# Fitting a nanobody to an acyl carrier protein

This site on an acyl carrier protein from Actinomycetes posed a mixed chemical problem. Acidic side chains and a lysine lay beside a hydrophobic stretch of helix, so a binder had to cover nonpolar surface without stranding charges away from water or a partner.

Target sequence: MSENTAVAVDTEELRSLVADALELPVEEVTDEAHFVDDLQVDSLMALEIVVNLEKKYGIKVAESDFKQVSTLLHVRALVDSKLK

Starting nanobody: EVQLVESGGGVVQPGRSLRLSCAASGFTISEMRRHWVRQAPGKGLEWIGNIKPDGETNYNPSLKSLVTISRDDSTNTLYLQMNSLRAEDTAIYYCARRLRPRGGLIIVPGRYYWGKGTLVTVSS

Backbone model:
Amino acid sequence: MSENTAVAVDTEELRSLVADALELPVEEVTDEAHFVDDLQVDSLMALEIVVNLEKKYGIKVAESDFKQVSTLLHVRALVDSKLK
Amino acid sequence: EVQLVESGGGVVQPGRSLRLSCAASGFTISEMRRHWVRQAPGKGLEWIGNIKPDGETNYNPSLKSLVTISRDDSTNTLYLQMNSLRAEDTAIYYCARRLRPRGGLIIVPGRYYWGKGTLVTVSS
């Protein structure tokens, strides 16, 4: 269980961004839903998510960074790490 | 019933501009986001960008300064403007839509519905 601390990235804002890129209802992009296995994300969808993250947060995300990301919470951790 | 027809390809000199068209029938082009993708000879598919129902555009960073995607709802047509063309832009260009099988989590694997493509050859 994590402590309440200042949050650098708004999880719900991130959820909306990812859901929009995948053209899914926001409620389908749960914290633990697996992008490939549960949401059927392919490489073109993954690139679109990356493009939207870079645009929204002003960060650079390499393909190798995103290969290690499988859920929304992993995306949040990635974005947090890039904002430092 | 559902058709996407790309046109506007051809042979063009480096440095020139070209506008590709994608005429849609059997559905309204503005109801969902629409994509342009390309495939160079011997290469995999490369995403160029898309346009969302509200008109917002997103582009592959490697192509962002060279391309513009637009849509004419009155003619149900999607456009790709390409500027400062280079030899590496030689490819078959497709307009595409993603299939959404039934909404919700029940998703047929992330498939695209493609036109037949239009060939652009950039040759000096």
């Amino acid at each position: 269980m994590s402590e309440n601390t200042a949050v650098a990235v708004d999880t719900e804002e991130l959820r909306s961004l990812v859901a929009d890129a995948l053209e899914l209802p926001v409620e389908e992009v749960t914290d633990e839903a697996h992008f490939v296995d549960d949401l059927q994300v392919d490489s073109l969808m993954a690139l679109e998510i990356v493009v939207n993250l870079e645009k929204k947060y002003g960060i650079k995300v390499a393909e190798s960074d995103f290969k290690q990301v499988s859920t929304l919470l992993h995306v949040r951790a990635l974005v947090d790490s890039k904002l430092k | 019933e559902v058709q996407l027809v790309e046109s506007g390809g051809g042979v063009v000199q480096p440095g020139r501009s070209l506008r590709l068209s994608c005429a849609a029938s059997g559905f309204t082009i503005s109801e969902m986001r629409r994509h342009w993708v390309r495939q160079a000879p011997g290469k995999g598919l490369e995403w160029i960008g898309n346009i969302k129902p509200d008109g917002e555009t997103n582009y592959n960073p490697s192509l962002k300064s060279l391309v513009t995607i637009s849509r004419d709802d009155s003619t149900n047509t999607l456009y790709l403007q390409m500027n400062s063309l280079r030899a590496e832009d030689t490819a078959i260009y497709y307009c595409a839509r993603r299939l959404r099988p039934r909404g919700g989590l029940i998703i047929v694997p992330g498939r695209y519905y493609w036109g037949k493509g239009t060939l652009v050859t950039v040759s000096s």

All structures and binding effects described here were predicted by computation, not measured. Residues are numbered sequentially along each chain, without an antibody numbering scheme.

Initially, the nanobody's binding loops (CDR1, CDR2 and CDR3) met target Asp20, Glu23, Glu48 and Lys55, while its framework residues Trp47 and Pro61 rested against target Val51. Each step made swaps in the template, meaning the best nanobody so far.

## 1. Positions 58, 59 and 105

Glutamine in place of Asn58, threonine in place of Tyr59 and tryptophan in place of Leu105 were computed to be unfavorable. Asn58 in CDR2 had hydrogen-bonded to target Lys55, while the others only grazed the target. The variant could not be placed reliably, leaving the cause unknown.

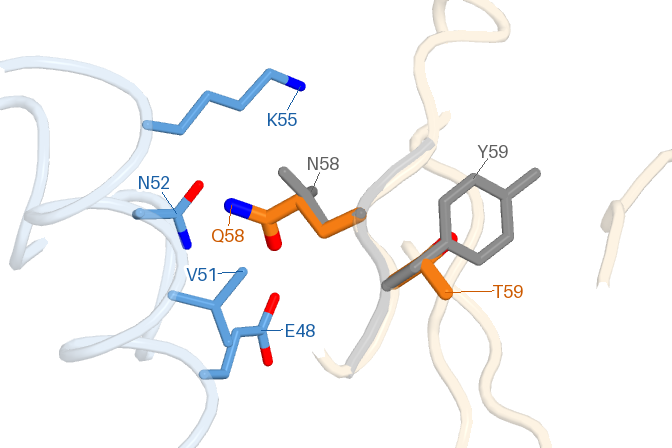
Gln58 and Thr59, overlaid on the template's pose near target Val51 and Lys55, with old side chains gray, new ones orange and target residues blue. Here and below, any dashes link polar atoms that lie close in one sampled model; the discussion ignores those that don't recur across predictions.

## 2. Positions 50 and 100

Histidine in place of Asn50 and tyrosine in place of Arg100 were expected to give a weaker binder. Asn50 had hydrogen-bonded to target Glu48, and Arg100 to the backbone of target Glu23. Rings may have suited those bonds poorly, but no dependable structure emerged.

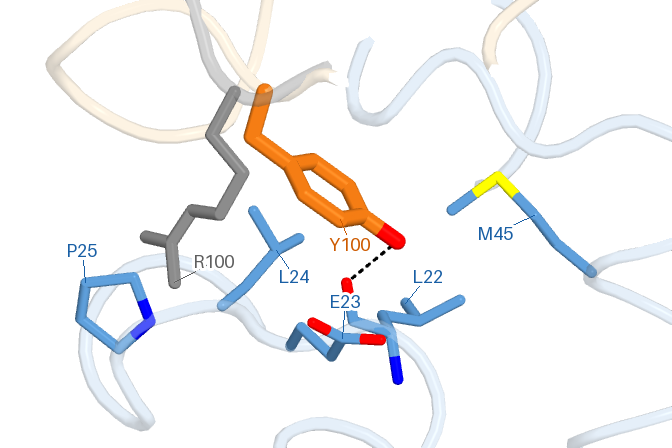
Tyrosine in place of Arg100, near target Glu23 and Met45.

## 3. Position 58

Proline in place of Asn58 was computed to be unfavorable. Its pose was uncertain, but proline cannot reproduce asparagine's side-chain hydrogen bonding and also restricts the backbone. Either could have disturbed the contact with target Lys55.

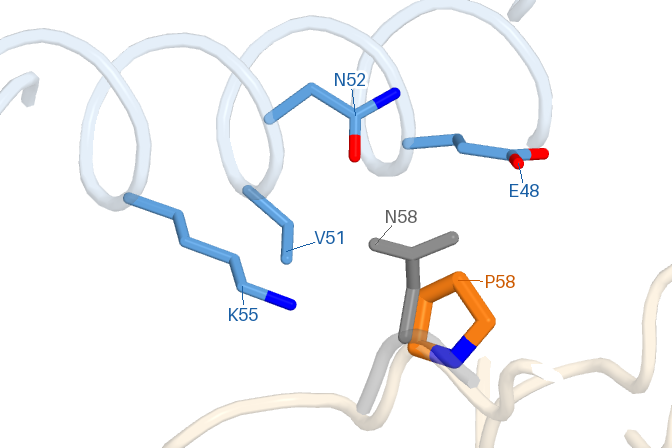
Proline in place of Asn58, near target Val51 and Lys55.

## 4. Positions 58, 98 and 112

A weaker binder was expected with arginine in place of Asn58, methionine in place of Arg98 and asparagine in place of Tyr112. In CDR3, Arg98 had formed a salt bridge with target Glu48, and Tyr112 had covered target Leu44. Removing that charge and ring plausibly hurt, though the new contacts were unresolved.

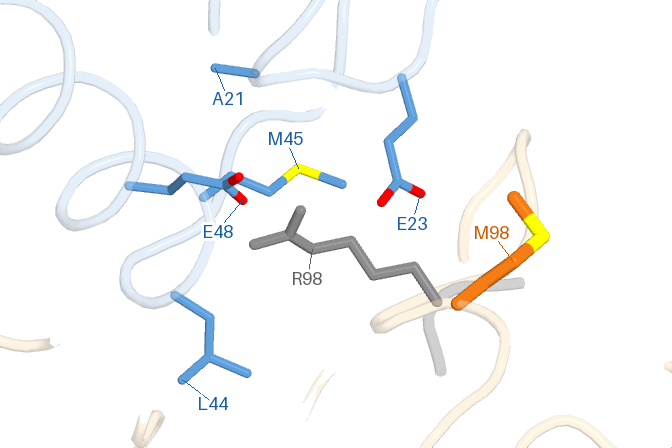
Methionine in place of Arg98, near target Met45 and Glu48.

## 5. Positions 98 and 100

Lysine in place of Arg98 with serine in place of Arg100 was computed to be unfavorable. The arginines had hydrogen-bonded to the target backbone at Ala21 and Glu23, respectively. Lysine keeps the charge but lacks arginine's broad bonding group, and serine lacks its reach. Without a trustworthy pose, these remained possible explanations.

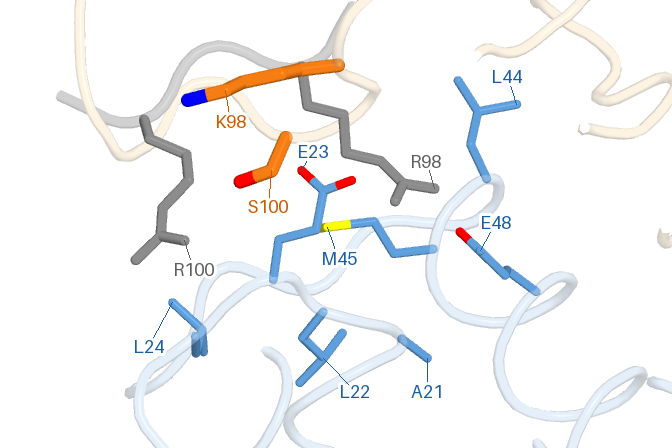
The swaps to Lys98 and Ser100, near target Ala21, Glu23 and Glu48.

## 6. Positions 50, 52 and 57

With arginine in place of both Asn50 and Lys52, and tyrosine in place of Thr57, the nanobody was expected to bind more weakly. Asn50 had bonded to target Glu48, and Lys52 had paired with target Asp20. The arrangement became uncertain, perhaps because larger residues crowded CDR2.

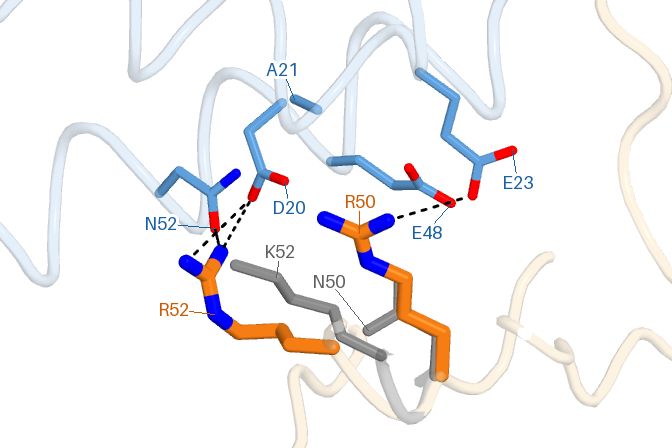
The swaps to Arg50 and Arg52, near target Asp20 and Glu48.

## 7. Positions 33 and 35

Glutamate in place of Arg33 and tyrosine in place of His35 were computed to be unfavorable. In CDR1, Arg33 had formed salt bridges with target Asp20, Glu23 and Glu48, the last of which His35 brushed. Repulsion between acids was plausible, although no reliable complex supported it.

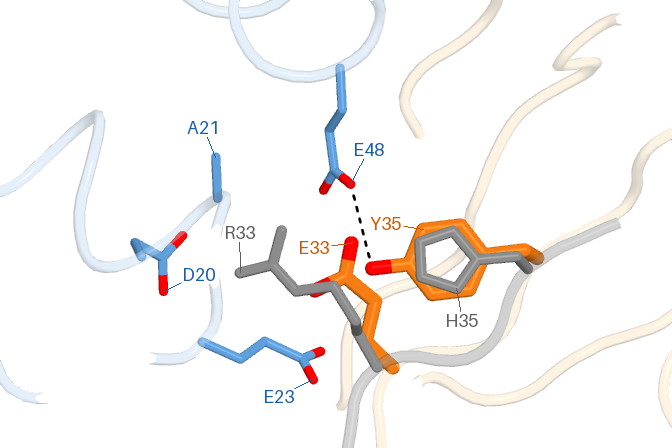
The swaps to Glu33 and Tyr35, near target Asp20, Glu23 and Glu48.

## 8. Position 56

Tyrosine in place of Glu56 was computed to be about neutral and was not kept. A salt bridge to target Lys55 gave way to a hydrogen bond and packing against the same lysine. Elsewhere, binder Trp47 gained contact with target Leu44, while binder Arg98 lost its bridge to target Glu48. Such exchanges apparently balanced.

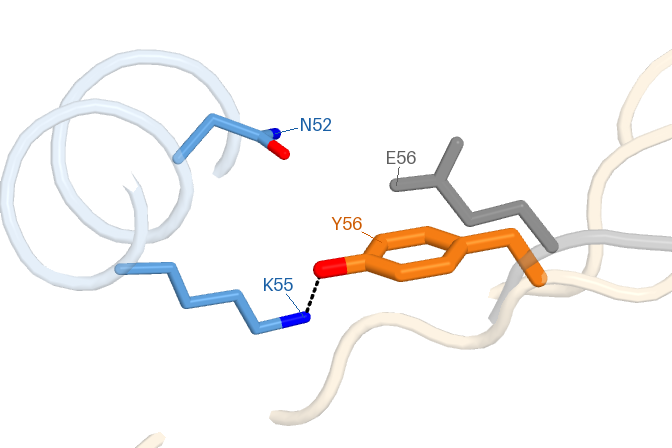
Tyrosine in place of Glu56, near target Asn52 and Lys55.

## 9. Positions 50 and 100

Tyrosine in place of both Asn50 and Arg100 was expected to make a weaker binder. As in step 2, rings replaced hydrogen-bond partners of target Glu48 and Glu23, and no clear pose resulted. Because both steps included Tyr100, neither isolated position 50.

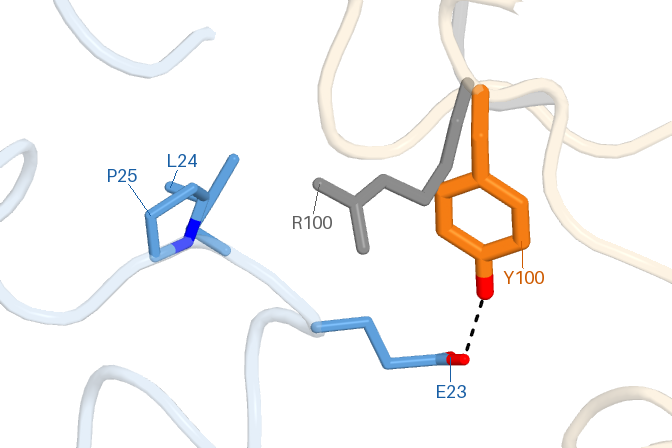
Tyrosine in place of Arg100, near target Glu23, Leu24 and Pro25.

## 10. Positions 33, 56 and 109

Tyrosine in place of Arg33, tryptophan in place of Glu56 and tyrosine in place of Pro109 were together computed to be unfavorable. The swaps removed charged partners of the target's acidic cluster and Lys55, whereas Pro109 had lacked lasting contact. The new geometry was too uncertain to assign blame.

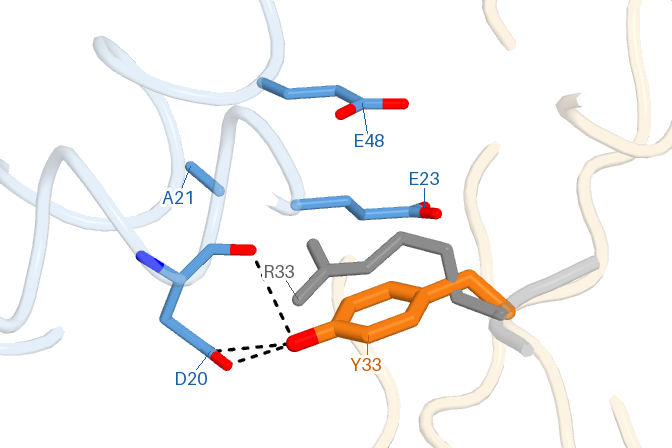
Tyrosine in place of Arg33, near target Asp20, Glu23 and Glu48.

## 11. Positions 32, 98 and 104

Weaker binding was expected from valine in place of Met32, lysine in place of Arg98 and histidine in place of Gly104. Met32 and Gly104 had merely skimmed the target, so suspicion fell on losing the well-connected Arg98. No firm pose was available to check this.

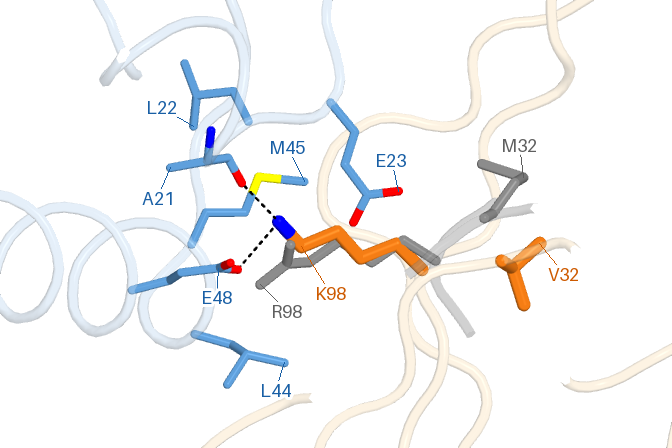
The swaps to Lys98 and Val32, near target Glu23, Met45 and Glu48.

## 12. Positions 50, 98 and 109

Arginine in place of Asn50, tryptophan in place of Arg98 and methionine in place of Pro109 were computed to be unfavorable. Asn50 and Arg98 had both engaged target Glu48, which may have lost suitable partners, though the new contacts could not be established. The starting nanobody remained the template.

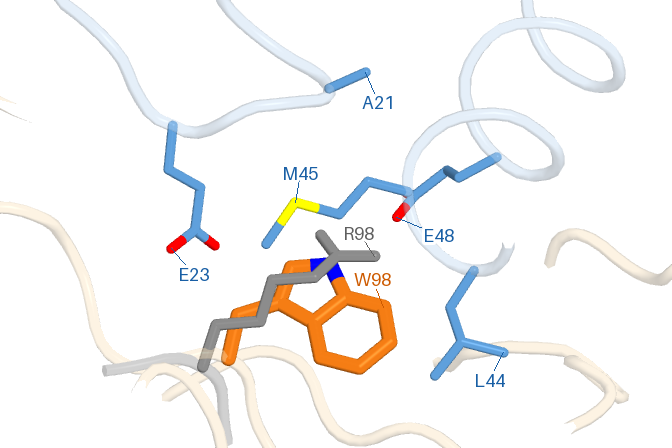
Tryptophan in place of Arg98, near target Met45 and Glu48.

## 13. Positions 57 and 109

Histidine in place of Thr57 and arginine in place of Pro109 were computed to be favorable, and both entered the template. Position 57 kept its backbone hydrogen bond to target Lys55, and position 109 still made no persistent contact, so local contacts did not explain the gain. Elsewhere, binder Trp47 reached target Leu44, and target Glu48 gained a hydrogen bond from binder Asn58 while losing its bridge to binder Arg98.

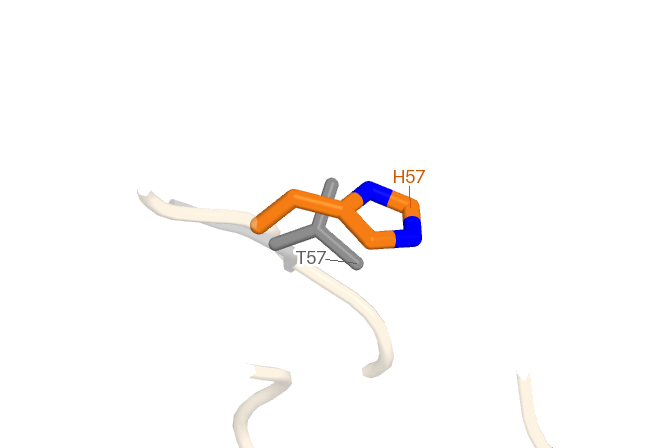
Histidine in place of Thr57, with no target residue close enough to draw.

## 14. Position 112

Tryptophan in place of Tyr112 was expected to give a stronger binder and was carried forward. The CDR3 tyrosine had rested against target Asp42 and Leu44. Tryptophan hydrogen-bonded to that aspartate and covered both Leu44 and Met45 of the target. Its larger ring system, bearing an NH donor, probably suited this boundary between acidic and hydrophobic surface. Binder Asn60 also settled against target Leu47.

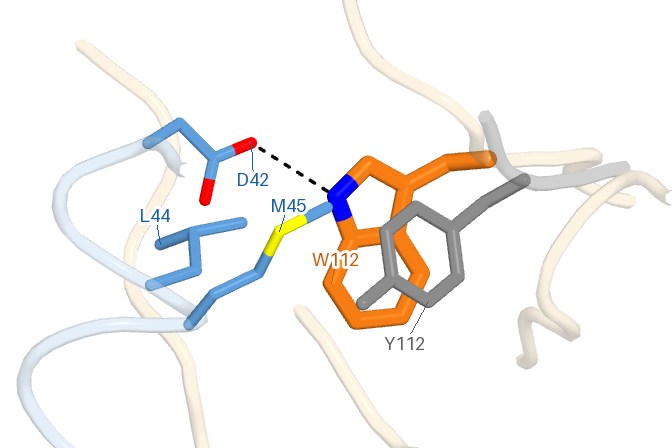
Tryptophan in place of Tyr112 near target Asp42, Leu44 and Met45, with the old binder overlaid on the new pose.

## 15. Positions 33, 98 and 108

Tryptophan in place of Arg33, phenylalanine in place of Arg98 and methionine in place of Val108 were computed to be unfavorable, leaving the template unchanged. Both rings lay against much the same surface as the arginines, but their predecessors' salt bridges to target Asp20, Glu23 and Glu48 were gone. Covering acids without compensating their charge was probably costly. Met108 made no stable contact.

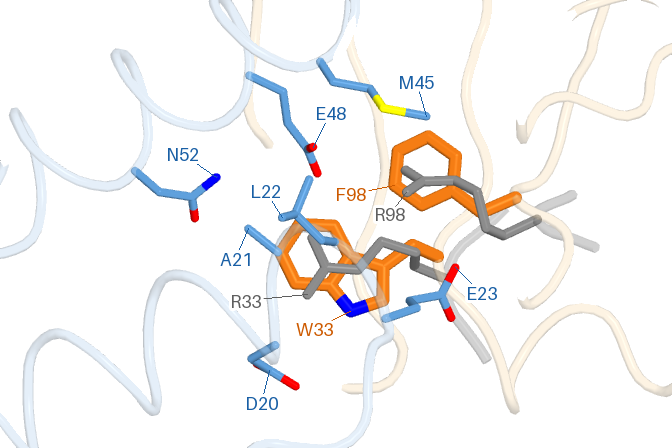
The swaps to Trp33 and Phe98, near target Asp20, Glu23, Met45 and Glu48.

## 16. Positions 33, 34 and 110

Serine in place of Arg33, methionine in place of Arg34 and threonine in place of Gly110 were expected to yield a stronger binder, which became the template. Ser33 gave up arginine's salt bridges and only brushed target Glu23, while positions 34 and 110 still lacked lasting contacts.

Elsewhere, binder framework residues Val37 and Trp114 met target Leu44, and binder Lys52 hydrogen-bonded to target Asn52. A smaller residue at 33 may have let the nanobody settle differently, but no swap was tested alone.

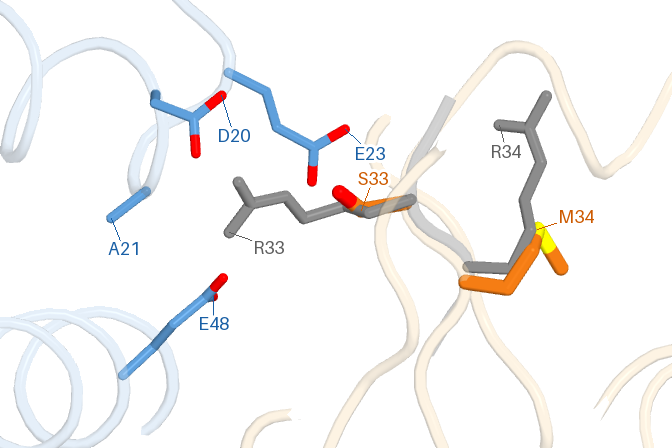
The swaps to Ser33 and Met34, with target Asp20, Glu23 and Glu48.

## 17. Positions 56, 103 and 106

Aspartate in place of Glu56, with arginine in place of both Gly103 and Ile106, was computed to be strongly unfavorable and was dropped. Asp56 kept the bridge to target Lys55, and neither arginine steadily touched the target. Binder Arg102 gained a bridge to target Glu28, but binder Leu45 left target Leu44, and binder Lys52 and Arg98 lost hydrogen bonds. The damage may therefore have been indirect.

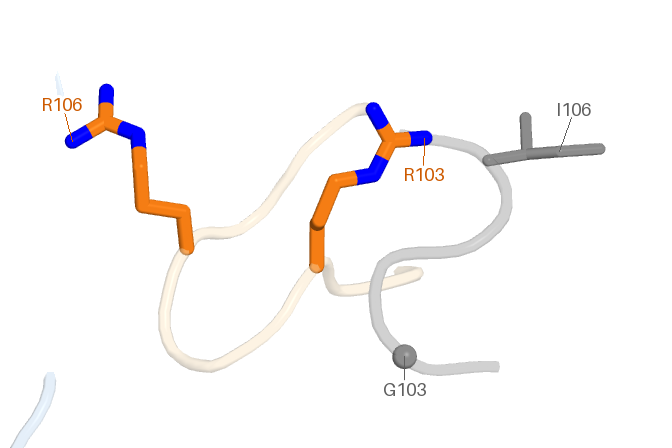
The swaps to Arg103 and Arg106, with the old binder overlaid on the new pose and no target residue near enough to draw.

## 18. Positions 57 and 107

Threonine in place of His57 and leucine in place of Ile107 left expected binding about unchanged, so the template stood. The backbone bond to target Lys55 survived, and position 107 had no consistent contact before or after. This suggested that histidine was dispensable here, without proving that Arg109 explained step 13.

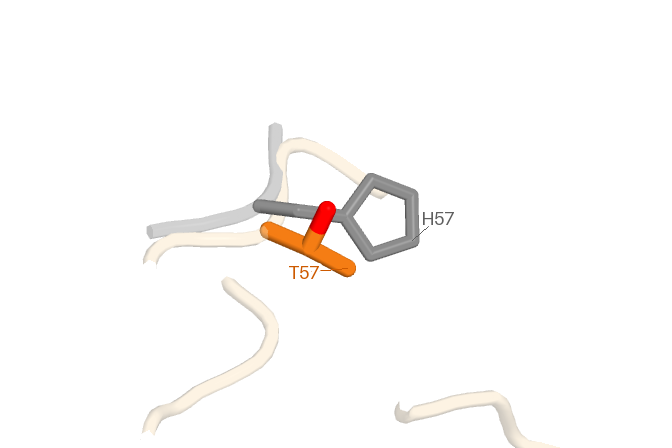
Threonine in place of His57, with no target residue near enough to show.

## What the target wanted

The best design came from step 16 and was expected to be a far stronger binder than the start, with a confidently modelled interface. It carried Ser33, Met34, His57, Arg109, Thr110 and Trp112.

Final nanobody: EVQLVESGGGVVQPGRSLRLSCAASGFTISEMSMHWVRQAPGKGLEWIGNIKPDGEHNYNPSLKSLVTISRDDSTNTLYLQMNSLRAEDTAIYYCARRLRPRGGLIIVRTRWYWGKGTLVTVSS

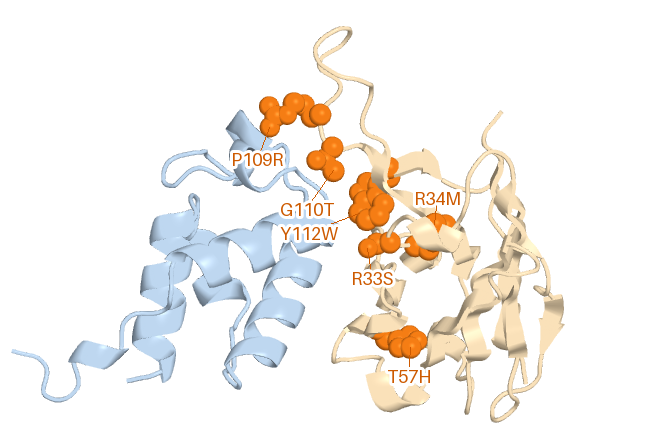
The final complex, with the target pale blue, the binder pale orange and side chains that differ from the start as orange spheres.

The predictions favored broad hydrophobic coverage of target Leu44, supplied by binder Val37, Leu45, Trp47, Trp112 and Trp114, with Trp47 extending over target Leu47 and Val51. Tryptophan at 112, combining packing with a hydrogen bond to target Asp42, was the only improvement isolated by a single swap.

Around that patch, they favored polar partners. Binder Arg98 bridged target Glu23 and Glu48, supported by hydrogen bonds from binder His35 and Asn50, while binder Lys52 paired with target Asp20. Target Lys55 was held by the binder's Glu56, Asn58 and backbone at 57, with tyrosine tolerated at 56.

The predictions disfavored proline at binder position 58, and combinations that replaced Asn50, Arg98 or Arg100 or put an acid or aromatic ring at 33, where a small serine was accommodated. Adding positive charge was no dependable route on this acidic target. The favored design had well-placed polar partners around a well-covered hydrophobic patch.